The target is the HPr domain of the multiphosphoryl transfer protein from Escherichia coli O157:H7.

Target sequence: MLTIQFLCPLPNGLHARPAWELKEQCSQWQSEITFINHRQNAKADAKSSLALIGTGTLFNDSCSLNISGSDEEQARRVLEEYIQVRFIDS

Starting antibody Fv, numbered sequentially along each chain (H: marks heavy, L: marks light, and target residues have no prefix): VH: EVQLVQSGAEVKKPGSSVKVSCKASGGTYNFRLVSWVRQAPGQGLEWMGVIIPKGGKTNYAQKFQGRVTITADESTSTAYMELSSLRSEDTAVYYCARGKGNFIYRAYWGQGTLVTVSS VL: NFMLTQPHSVSESPGKTVTISCTRSSGSIEYMGIQWYQQRPGSAPTTVIYEHDKRPSGVPDRFSGSIDSSSNSASLTISGLKTEDEADYYCQSTELNNFIFVFGGGTKLTVL

Computed backbone of the complex, before any changes:
Amino acid sequence: MLTIQFLCPLPNGLHARPAWELKEQCSQWQSEITFINHRQNAKADAKSSLALIGTGTLFNDSCSLNISGSDEEQARRVLEEYIQVRFIDS
Amino acid sequence: EVQLVQSGAEVKKPGSSVKVSCKASGGTYNFRLVSWVRQAPGQGLEWMGVIIPKGGKTNYAQKFQGRVTITADESTSTAYMELSSLRSEDTAVYYCARGKGNFIYRAYWGQGTLVTVSS
Amino acid sequence: NFMLTQPHSVSESPGKTVTISCTRSSGSIEYMGIQWYQQRPGSAPTTVIYEHDKRPSGVPDRFSGSIDSSSNSASLTISGLKTEDEADYYCQSTELNNFIFVFGGGTKLTVL
């Protein structure tokens, strides 16, 4: 299992639009991908936008994406770039 | 390349305060997490506290609660650590460590600032 | 809070492999993450491993990290030991819900 650990950069939190976009990015991979909001102690299947919204993730919450599967190395590399550059509230 | 440059060494008397600065220079950067860590002579690394500059959220190690204040000025890319009521046991090298962008654990370390507390 | 336990010292010959352990006393090391820092004498620490096993740019491939969730421990492995690897090594972990950071006591690596 590989991990990406970050602060939620979304000023309005993980609402429907950024949750859907994150779900689309995570759904490209065969790996199981779990989103964790550490403040809420909430876990979600990162391939479900409803589950992601249900974590109640707010600005600056500490988060993890945990990636486990046959393509986990490539998934981590691509998702890291996504979180760094494109995981924004537009 | 980003560099973290800390303020110079200081000699302080017991009971006084010290404020150490940590400025990011050498490029455009987005730091969202800054930690302060100290190391007494011959000892290990000791975490003092953290700030998330946007929103001003802080947390301090229990040992330093009430004595340490961590602040940041995003306009100058500078973080500060102030330690009050200094004792000889506070003699240490003080380091800042900054995460990169949205990530928690991509620390860049400053060069360290020696603070000597003596009568 | 939790503690991170490291061996006090380890030693090995040049060209060999050494492993430095780090055990977290409570809370999952797998979910909270583990970082490794190298500190040469008189120098600031540098990051050699973060997020269990990831190497920052410029860190040689002979540095690797791993975790064992069943024993709640992490390992830093250095293969092909060089004399410049002689340093203190610190593991670090976190309580991510409230941003508490903890360092291990450090391990002195001697290359003989």

All structures and outcomes here are computational predictions, not measurements.

Which way does predicted affinity move with H:Ile52→Asn + L:Gly33→Thr + L:Asn97→His + L:Phe99→Trp? Initially, H:Ile52 touches Leu7, L:Gly33 grazes Gln5, L:Asn97 meets His38, and L:Phe99 rests against Leu7 and Ser62.

Sharply downward. H:Asn52, L:Thr33 and L:Trp99 hydrogen-bond to Asn60, Gln5 and Ser62 respectively, and L:His97 keeps the His38 contact. However, the binder's CDR-H3 loop loses contacts with Ile83 and Gln5, which may outweigh those gains.

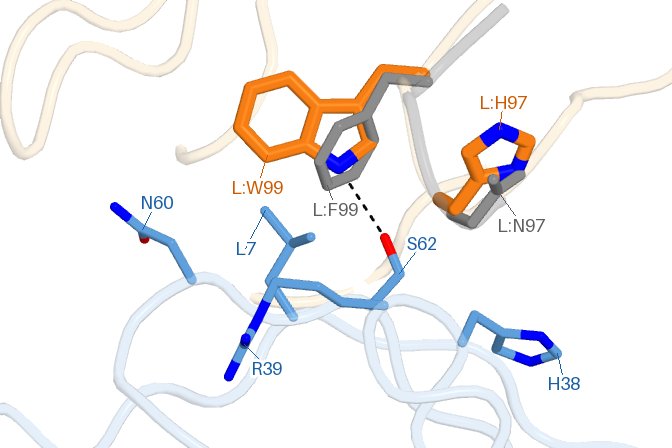
L:Phe99→Trp + L:Asn97→His near Leu7, His38 and Ser62, with old side chains gray, new ones orange and target residues blue. The close-ups each come from a single predicted structure, whose polar contacts are dashed; a bond that most other predictions lack is treated as absent in the text.

How is modelled binding affected by H:Ile52→Asn + H:Arg106→Tyr + L:Glu30→Trp + L:Asn97→Tyr? In order, the original residues contact Leu7, Glu80 (through a salt bridge), Met1 and His38.

Very negatively. No reliable bound arrangement emerges. Three new aromatic side chains may be hard to accommodate, but no single mutation can be blamed.

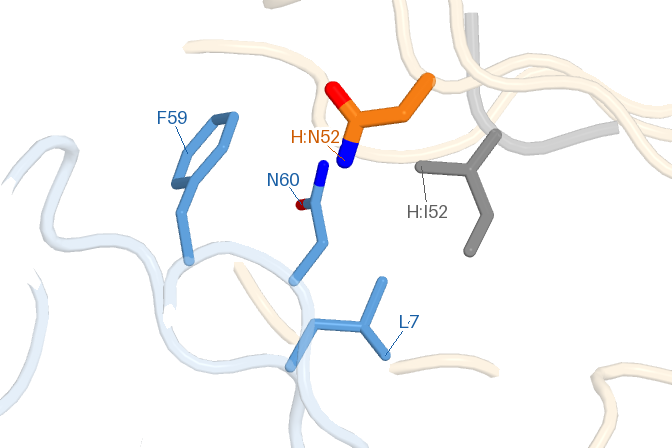
H:Ile52→Asn beside Leu7, Phe59 and Asn60.

Is H:Arg106→Lys + L:Met32→Val + L:Lys54→Asn + L:Leu96→Ser neutral for predicted binding? H:Arg106 and L:Lys54 form salt bridges with Glu80, L:Met32 skims Gln5 and His38, and L:Leu96 contacts His38 and Ser62.

No, it is strongly detrimental. H:Lys106 scarcely reaches Glu80, and L:Val32 stays marginal. L:Asn54 hydrogen-bonds to Arg76 and Glu80, and L:Ser96 to His38, but both Glu80 salt bridges disappear and L:Tyr31 loses its Met1 packing and Gln5 bond. These losses may act together.

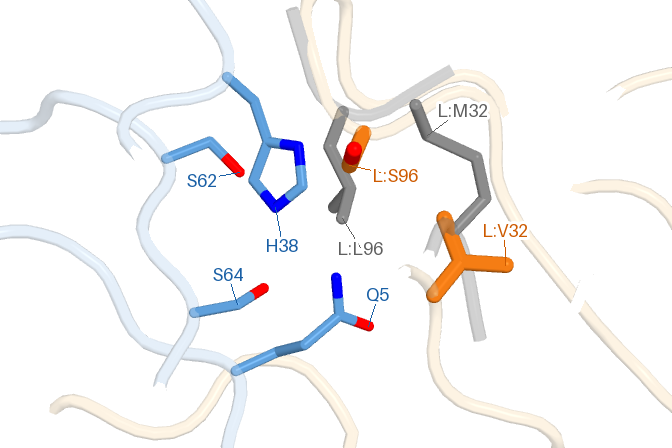
L:Leu96→Ser + L:Met32→Val with Gln5, His38 and Ser62.

True or false: L:Phe99→Tyr, which adds a hydroxyl to the ring lying against Leu7 and Ser62, would boost predicted affinity.

False; it goes down. The tyrosine keeps that packing and adds hydrogen bonds to the backbones of Asn60 and Ser62, so its contacts do not explain the drop. In general, a new hydrogen bond need not repay the cost of stripping water from its partners.

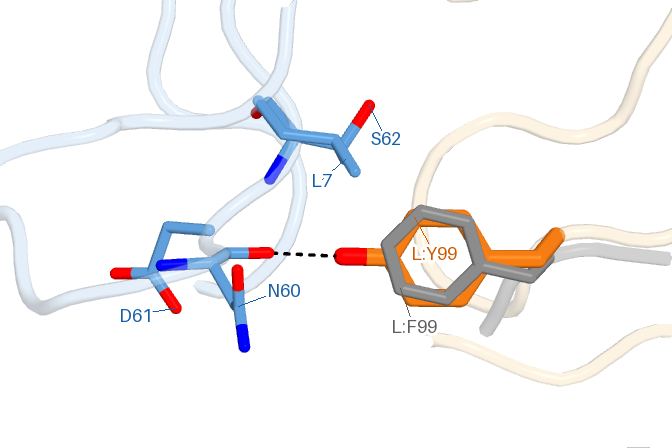
L:Phe99→Tyr among Leu7, Asn60, Asp61 and Ser62.

Where does H:Phe103→Ser + H:Tyr105→Gln + L:Glu30→Met + L:Phe99→Tyr stand against the best design so far, still the starting one? H:Phe103 nestles among Ile4, Glu80, Ile83 and Gln84, while H:Tyr105 touches Gln5, L:Glu30 Met1, and L:Phe99 Leu7 and Ser62.

Far behind in predicted binding. H:Ser103 and L:Met30 hardly reach the target, although H:Gln105 bonds to Gln5 and L:Tyr99 to Asn60 and Ser62. Serine probably leaves a gap between the target's strand and helix, and L:Tyr99 is already unfavorable alone.

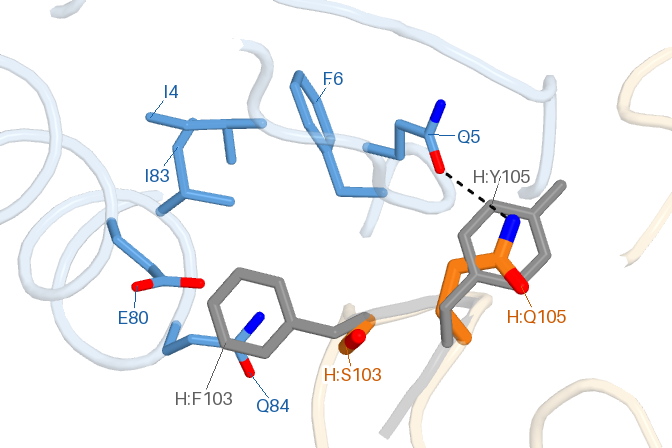
H:Phe103→Ser + H:Tyr105→Gln with Ile4, Gln5, Glu80 and Gln84.

In which direction does H:Arg32→Trp + H:Phe103→Ser + H:Ile104→Leu + L:His52→Tyr take computed affinity? H:Arg32 contacts Leu7 and Asn60, H:Phe103 spans strand and helix, H:Ile104 lies along Gln5 to Leu7, and L:His52 touches Thr3.

Steeply downward, with no trustworthy placement of the binder. Shrinking one central CDR-H3 side chain while reshaping its neighbor may undermine the fit, though the new aromatic rings could also contribute.

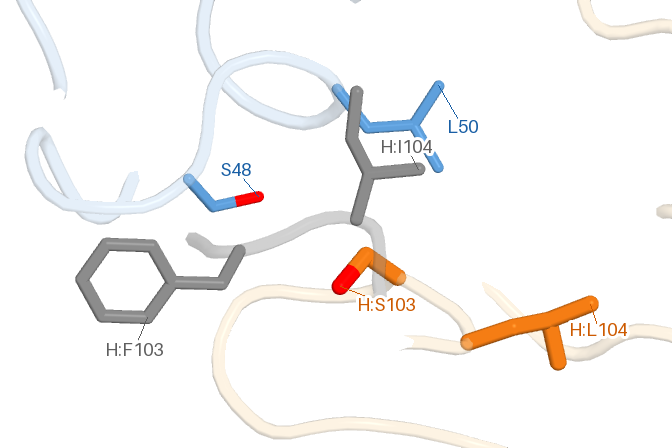
H:Phe103→Ser + H:Ile104→Leu near Ser48 and Leu50, with the earlier binder superimposed on the variant's pose.

How does predicted binding respond to H:Asn102→Tyr + H:Tyr105→Ser + L:Asn97→Leu + L:Phe99→Ser? H:Asn102 bonds to the backbones of Leu7 and Ile83, H:Tyr105 meets Gln5, L:Asn97 meets His38, and L:Phe99 covers Leu7 and Ser62.

It suffers badly. The complex is too uncertain to assign contacts, but replacing two aromatic rings with serines plausibly removes useful packing.

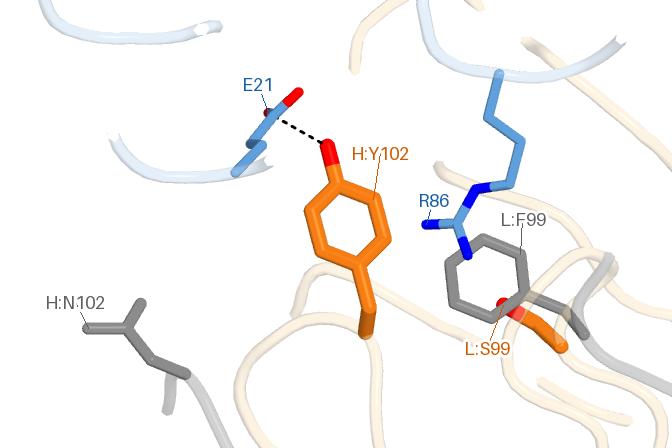
H:Asn102→Tyr + L:Phe99→Ser near Glu21 and Arg86, with the earlier binder overlaid on the variant's pose.

Is H:Phe103→Lys + L:Met32→Glu + L:Lys54→Gln + L:Phe99→Lys a neutral change? H:Phe103 sits against Ile4 and the helix bearing Glu80, L:Met32 brushes Gln5 and His38, L:Lys54 pairs with Glu80 beside the like-charged Arg76, and L:Phe99 contacts Leu7 and Ser62.

No, it is predicted to be beneficial, and this becomes the best design so far. H:Lys103 forms a salt bridge with Glu80, leans on Gln84 and bonds to the Gln5 backbone, despite lying near Arg76. L:Gln54 hydrogen-bonds to Arg76, the L:Glu32 backbone to Gln5, and L:Lys99 to the Asn60 backbone while still touching Leu7. Lysine's long stem and charged tip may suit these partly polar sites, but the credit belongs to the set.

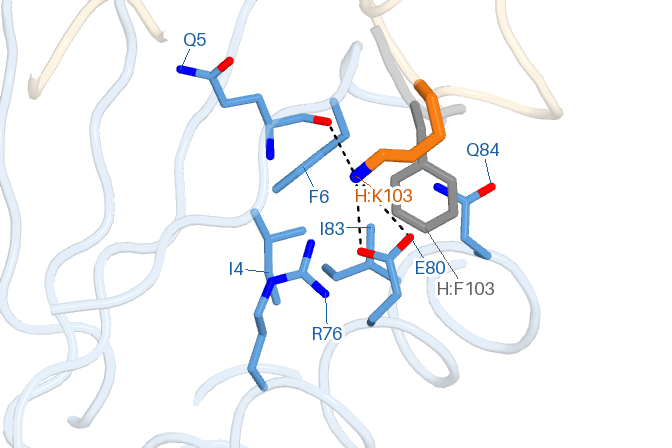
H:Phe103→Lys among Gln5, Arg76, Glu80 and Gln84.

True or false: H:Gly55→Asp + L:Gly33→Ala + L:Asp53→Ser + L:Asn97→Ser would raise modelled affinity. H:Gly55 has no lasting contact, L:Gly33 and L:Asp53 only graze Gln5 and Leu2 respectively, and L:Asn97 rests on His38.

True, it rises slightly, and these mutations are carried forward. H:Asp55 hydrogen-bonds to Asn60, and L:Ala33 gains packing and a backbone bond with Gln5. Both serines make only glancing contact, so the additions at Asn60 and Gln5 may account for the gain.

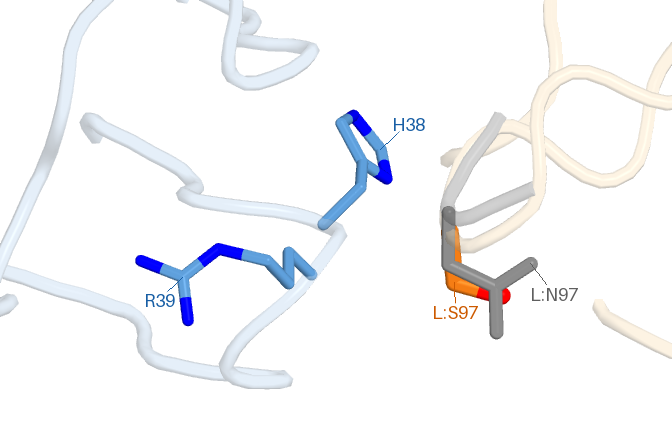
L:Asn97→Ser beside His38 and Arg39.

Where does H:Ile104→Asn + L:Tyr31→Leu + L:Ala33→Tyr + L:Leu96→Asn stand relative to the best design so far? H:Ile104 covers Gln5, Phe6, Leu7 and Ser62. L:Tyr31 and L:Ala33 both bond to Gln5 through their backbones, with the tyrosine also touching Ile36 and Lys43, and L:Leu96 lies against His38 and Ser62.

Far behind in predicted binding, and no dependable complex forms in the model. A polar asparagine probably suits the hydrophobic Phe6 and Leu7 poorly, and a tyrosine in place of L:Ala33 may crowd Gln5, though neither change is tested alone.

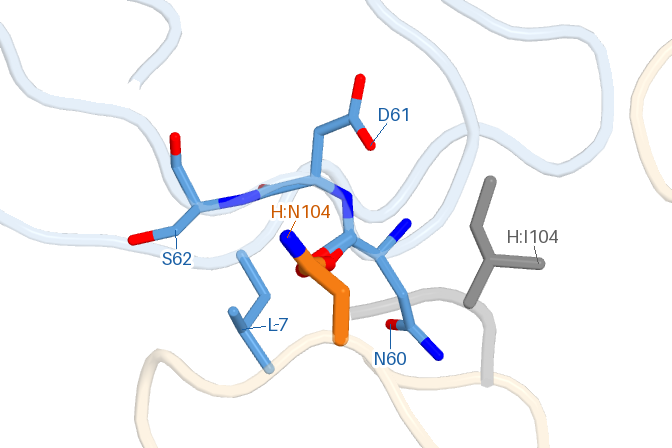
H:Ile104→Asn near Leu7, Asn60 and Ser62, with the earlier binder superimposed on the variant's pose.

Which way does computed affinity move with H:Arg106→Ile + L:Ile34→Ala? In the best design so far, neither residue consistently touches the target.

Slightly upward, so both mutations stay. Neither new residue makes a stable contact either, suggesting an indirect effect. L:Glu32 takes over a backbone bond to Gln5 from L:Tyr31, and L:Glu51 settles against Gln5, but these shifts offer no clear explanation.

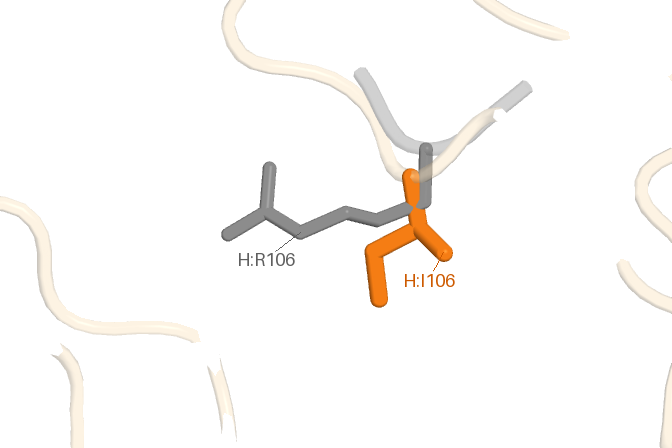
H:Arg106→Ile, with no target residue near enough to appear.

How is predicted binding affected by H:Pro53→Leu? This CDR-H2 proline has no persistent contact with the target.

It isn't, really, and the proline is kept. The H:Leu53 backbone hydrogen-bonds to Asn60, and H:Arg32 trades Pro9 for Phe59 and Asn60. Leu7 gains H:Ile52 as a partner but loses H:Leu33, so the rearrangements may simply cancel.

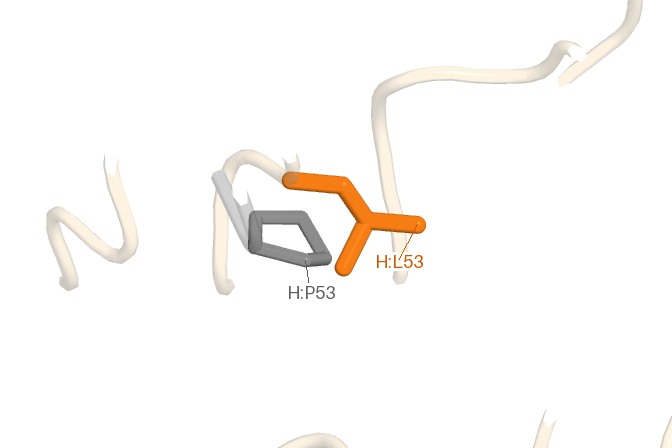
H:Pro53→Leu, with no target residue close enough to be shown.

Is L:His52→Asn neutral as far as modelled binding goes? The histidine, in CDR-L2, rests against Thr3.

No, it is slightly beneficial and joins the best design so far. The smaller asparagine only skims Thr3, while L:Tyr31 leaves Lys43 for Met1 and regains the backbone bond to Gln5 from L:Glu32. Less bulk beside Thr3 may let the neighboring CDR-L1 loop sit more comfortably.

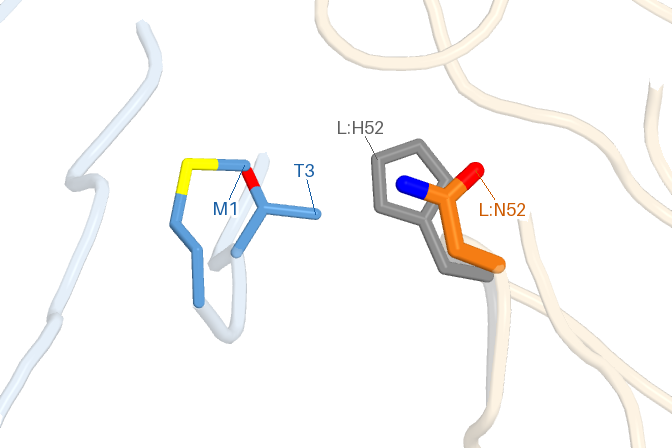
L:His52→Asn beside Met1 and Thr3.

True or false: H:Lys100→Arg + H:Asn102→Tyr + H:Lys103→Phe + L:Gln54→Lys would increase predicted affinity. H:Lys100 brushes Gln84, H:Asn102 bonds to Leu7, Ile83 and Gln84, H:Lys103 pairs with Glu80, and L:Gln54 bonds to Arg76.

False; it stays about level, and the variant is not adopted. H:Arg100 hydrogen-bonds to Gln84, and H:Tyr102 keeps the backbone bond to Leu7 while lying against Pro9 and Ile88. H:Phe103 fills the space among Ile4, Glu80, Ile83 and Gln84, and L:Lys54 touches Arg76 without bonding to it. The added packing seems to balance the lost salt bridge and hydrogen bonds.

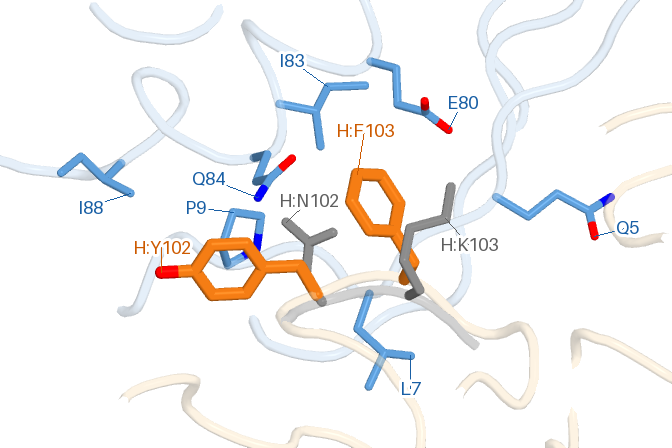
H:Lys103→Phe + H:Asn102→Tyr with Leu7, Pro9, Glu80, Gln84 and Ile88.

Where does H:Asp55→Tyr + L:Tyr31→Glu + L:Ala33→Gly + L:Lys99→Tyr stand against the best design so far? H:Asp55 bonds to Asn60, L:Tyr31 contacts Met1, Gln5 and Asn66, L:Ala33 grazes Gln5, and L:Lys99 reaches Leu7 and the Asn60 backbone.

About level in predicted binding, so nothing is carried forward. H:Tyr55 exchanges the Asn60 bond for packing against Phe59, and L:Glu31 keeps the backbone bond to Gln5 while forming a salt bridge with Lys43. L:Gly33 and L:Tyr99 repeat their predecessors' contacts. These sites may accept either packing or polar partners, although gains and losses could be masking each other.

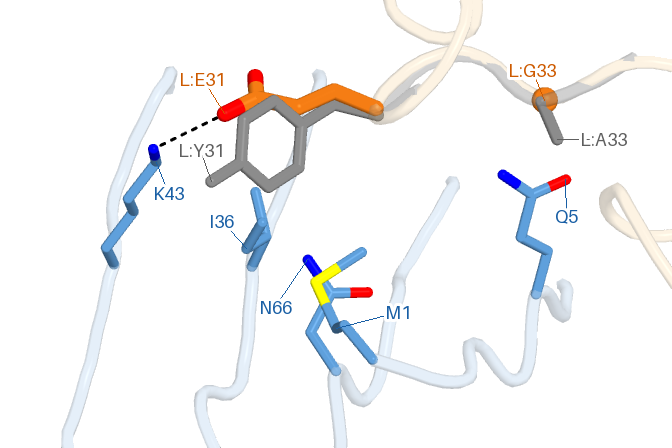
L:Tyr31→Glu + L:Ala33→Gly among Met1, Gln5, Lys43 and Asn66.

In which direction does H:Tyr105→Pro + L:Lys99→Tyr move computed affinity? H:Tyr105 now has no regular contact with the target, and L:Lys99 touches Leu7 and bonds to the Asn60 backbone.

Sharply downward, and the binder cannot be placed with confidence. Tyrosine at L:99 appears in a level variant and causes a smaller loss when it alone replaces phenylalanine, so the proline is the likelier cause. Its rigid backbone may distort CDR-H3 right beside H:Ile104.

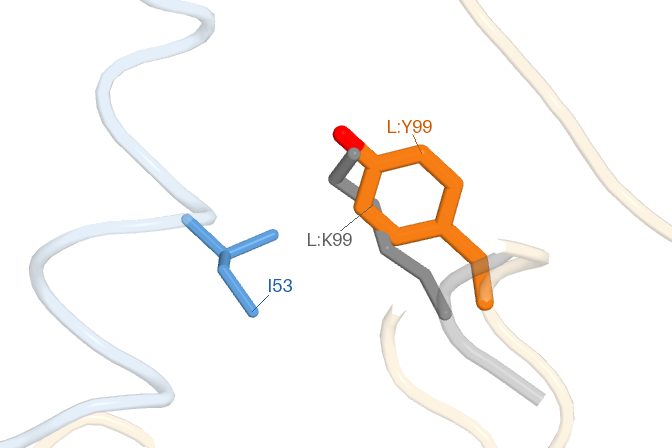
L:Lys99→Tyr near Ile53, with the earlier binder overlaid on the variant's pose.

The best design overall is the one reached with L:His52→Asn, and it is predicted to bind far better than the start. In all, it carries H:Gly55→Asp + H:Phe103→Lys + H:Arg106→Ile + L:Met32→Glu + L:Gly33→Ala + L:Ile34→Ala + L:His52→Asn + L:Asp53→Ser + L:Lys54→Gln + L:Asn97→Ser + L:Phe99→Lys.

Final sequence: VH: EVQLVQSGAEVKKPGSSVKVSCKASGGTYNFRLVSWVRQAPGQGLEWMGVIIPKDGKTNYAQKFQGRVTITADESTSTAYMELSSLRSEDTAVYYCARGKGNKIYIAYWGQGTLVTVSS VL: NFMLTQPHSVSESPGKTVTISCTRSSGSIEYEAAQWYQQRPGSAPTTVIYENSQRPSGVPDRFSGSIDSSSNSASLTISGLKTEDEADYYCQSTELSNKIFVFGGGTKLTVL

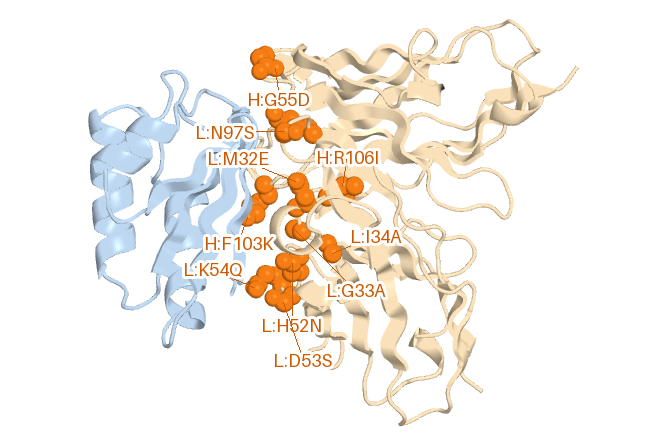
The whole final complex, with the target pale blue, the binder pale orange and the side chains that differ from the start as orange spheres.

The predictions favor a binder whose CDR-H3 lies along the target's strand from Gln5 to Leu7 and reaches the helix at Glu80 and Gln84. H:102 supplies a backbone bond to Leu7, whether as asparagine or tyrosine. H:103 appears to need a large side chain, either lysine to pair with Glu80 or phenylalanine to fill the space, and H:104 is best left as a hydrophobic isoleucine. Around this core, the favored design offers hydrogen bonds to Asn60 from H:Asp55 and L:Lys99, and to Arg76 from the uncharged L:Gln54. It also holds Gln5 with the CDR-L1 backbone, keeps L:Leu96 against His38, and uses small residues at L:33 and L:52.

The predictions disfavor L:Phe99→Tyr on its own, despite its extra hydrogen bonds. Less certainly, because these mutations come in groups, they argue against serine at H:103, asparagine at H:52 or H:104, proline at H:105, bulk at L:33, and removing the salt bridges to Glu80 without adding packing in return.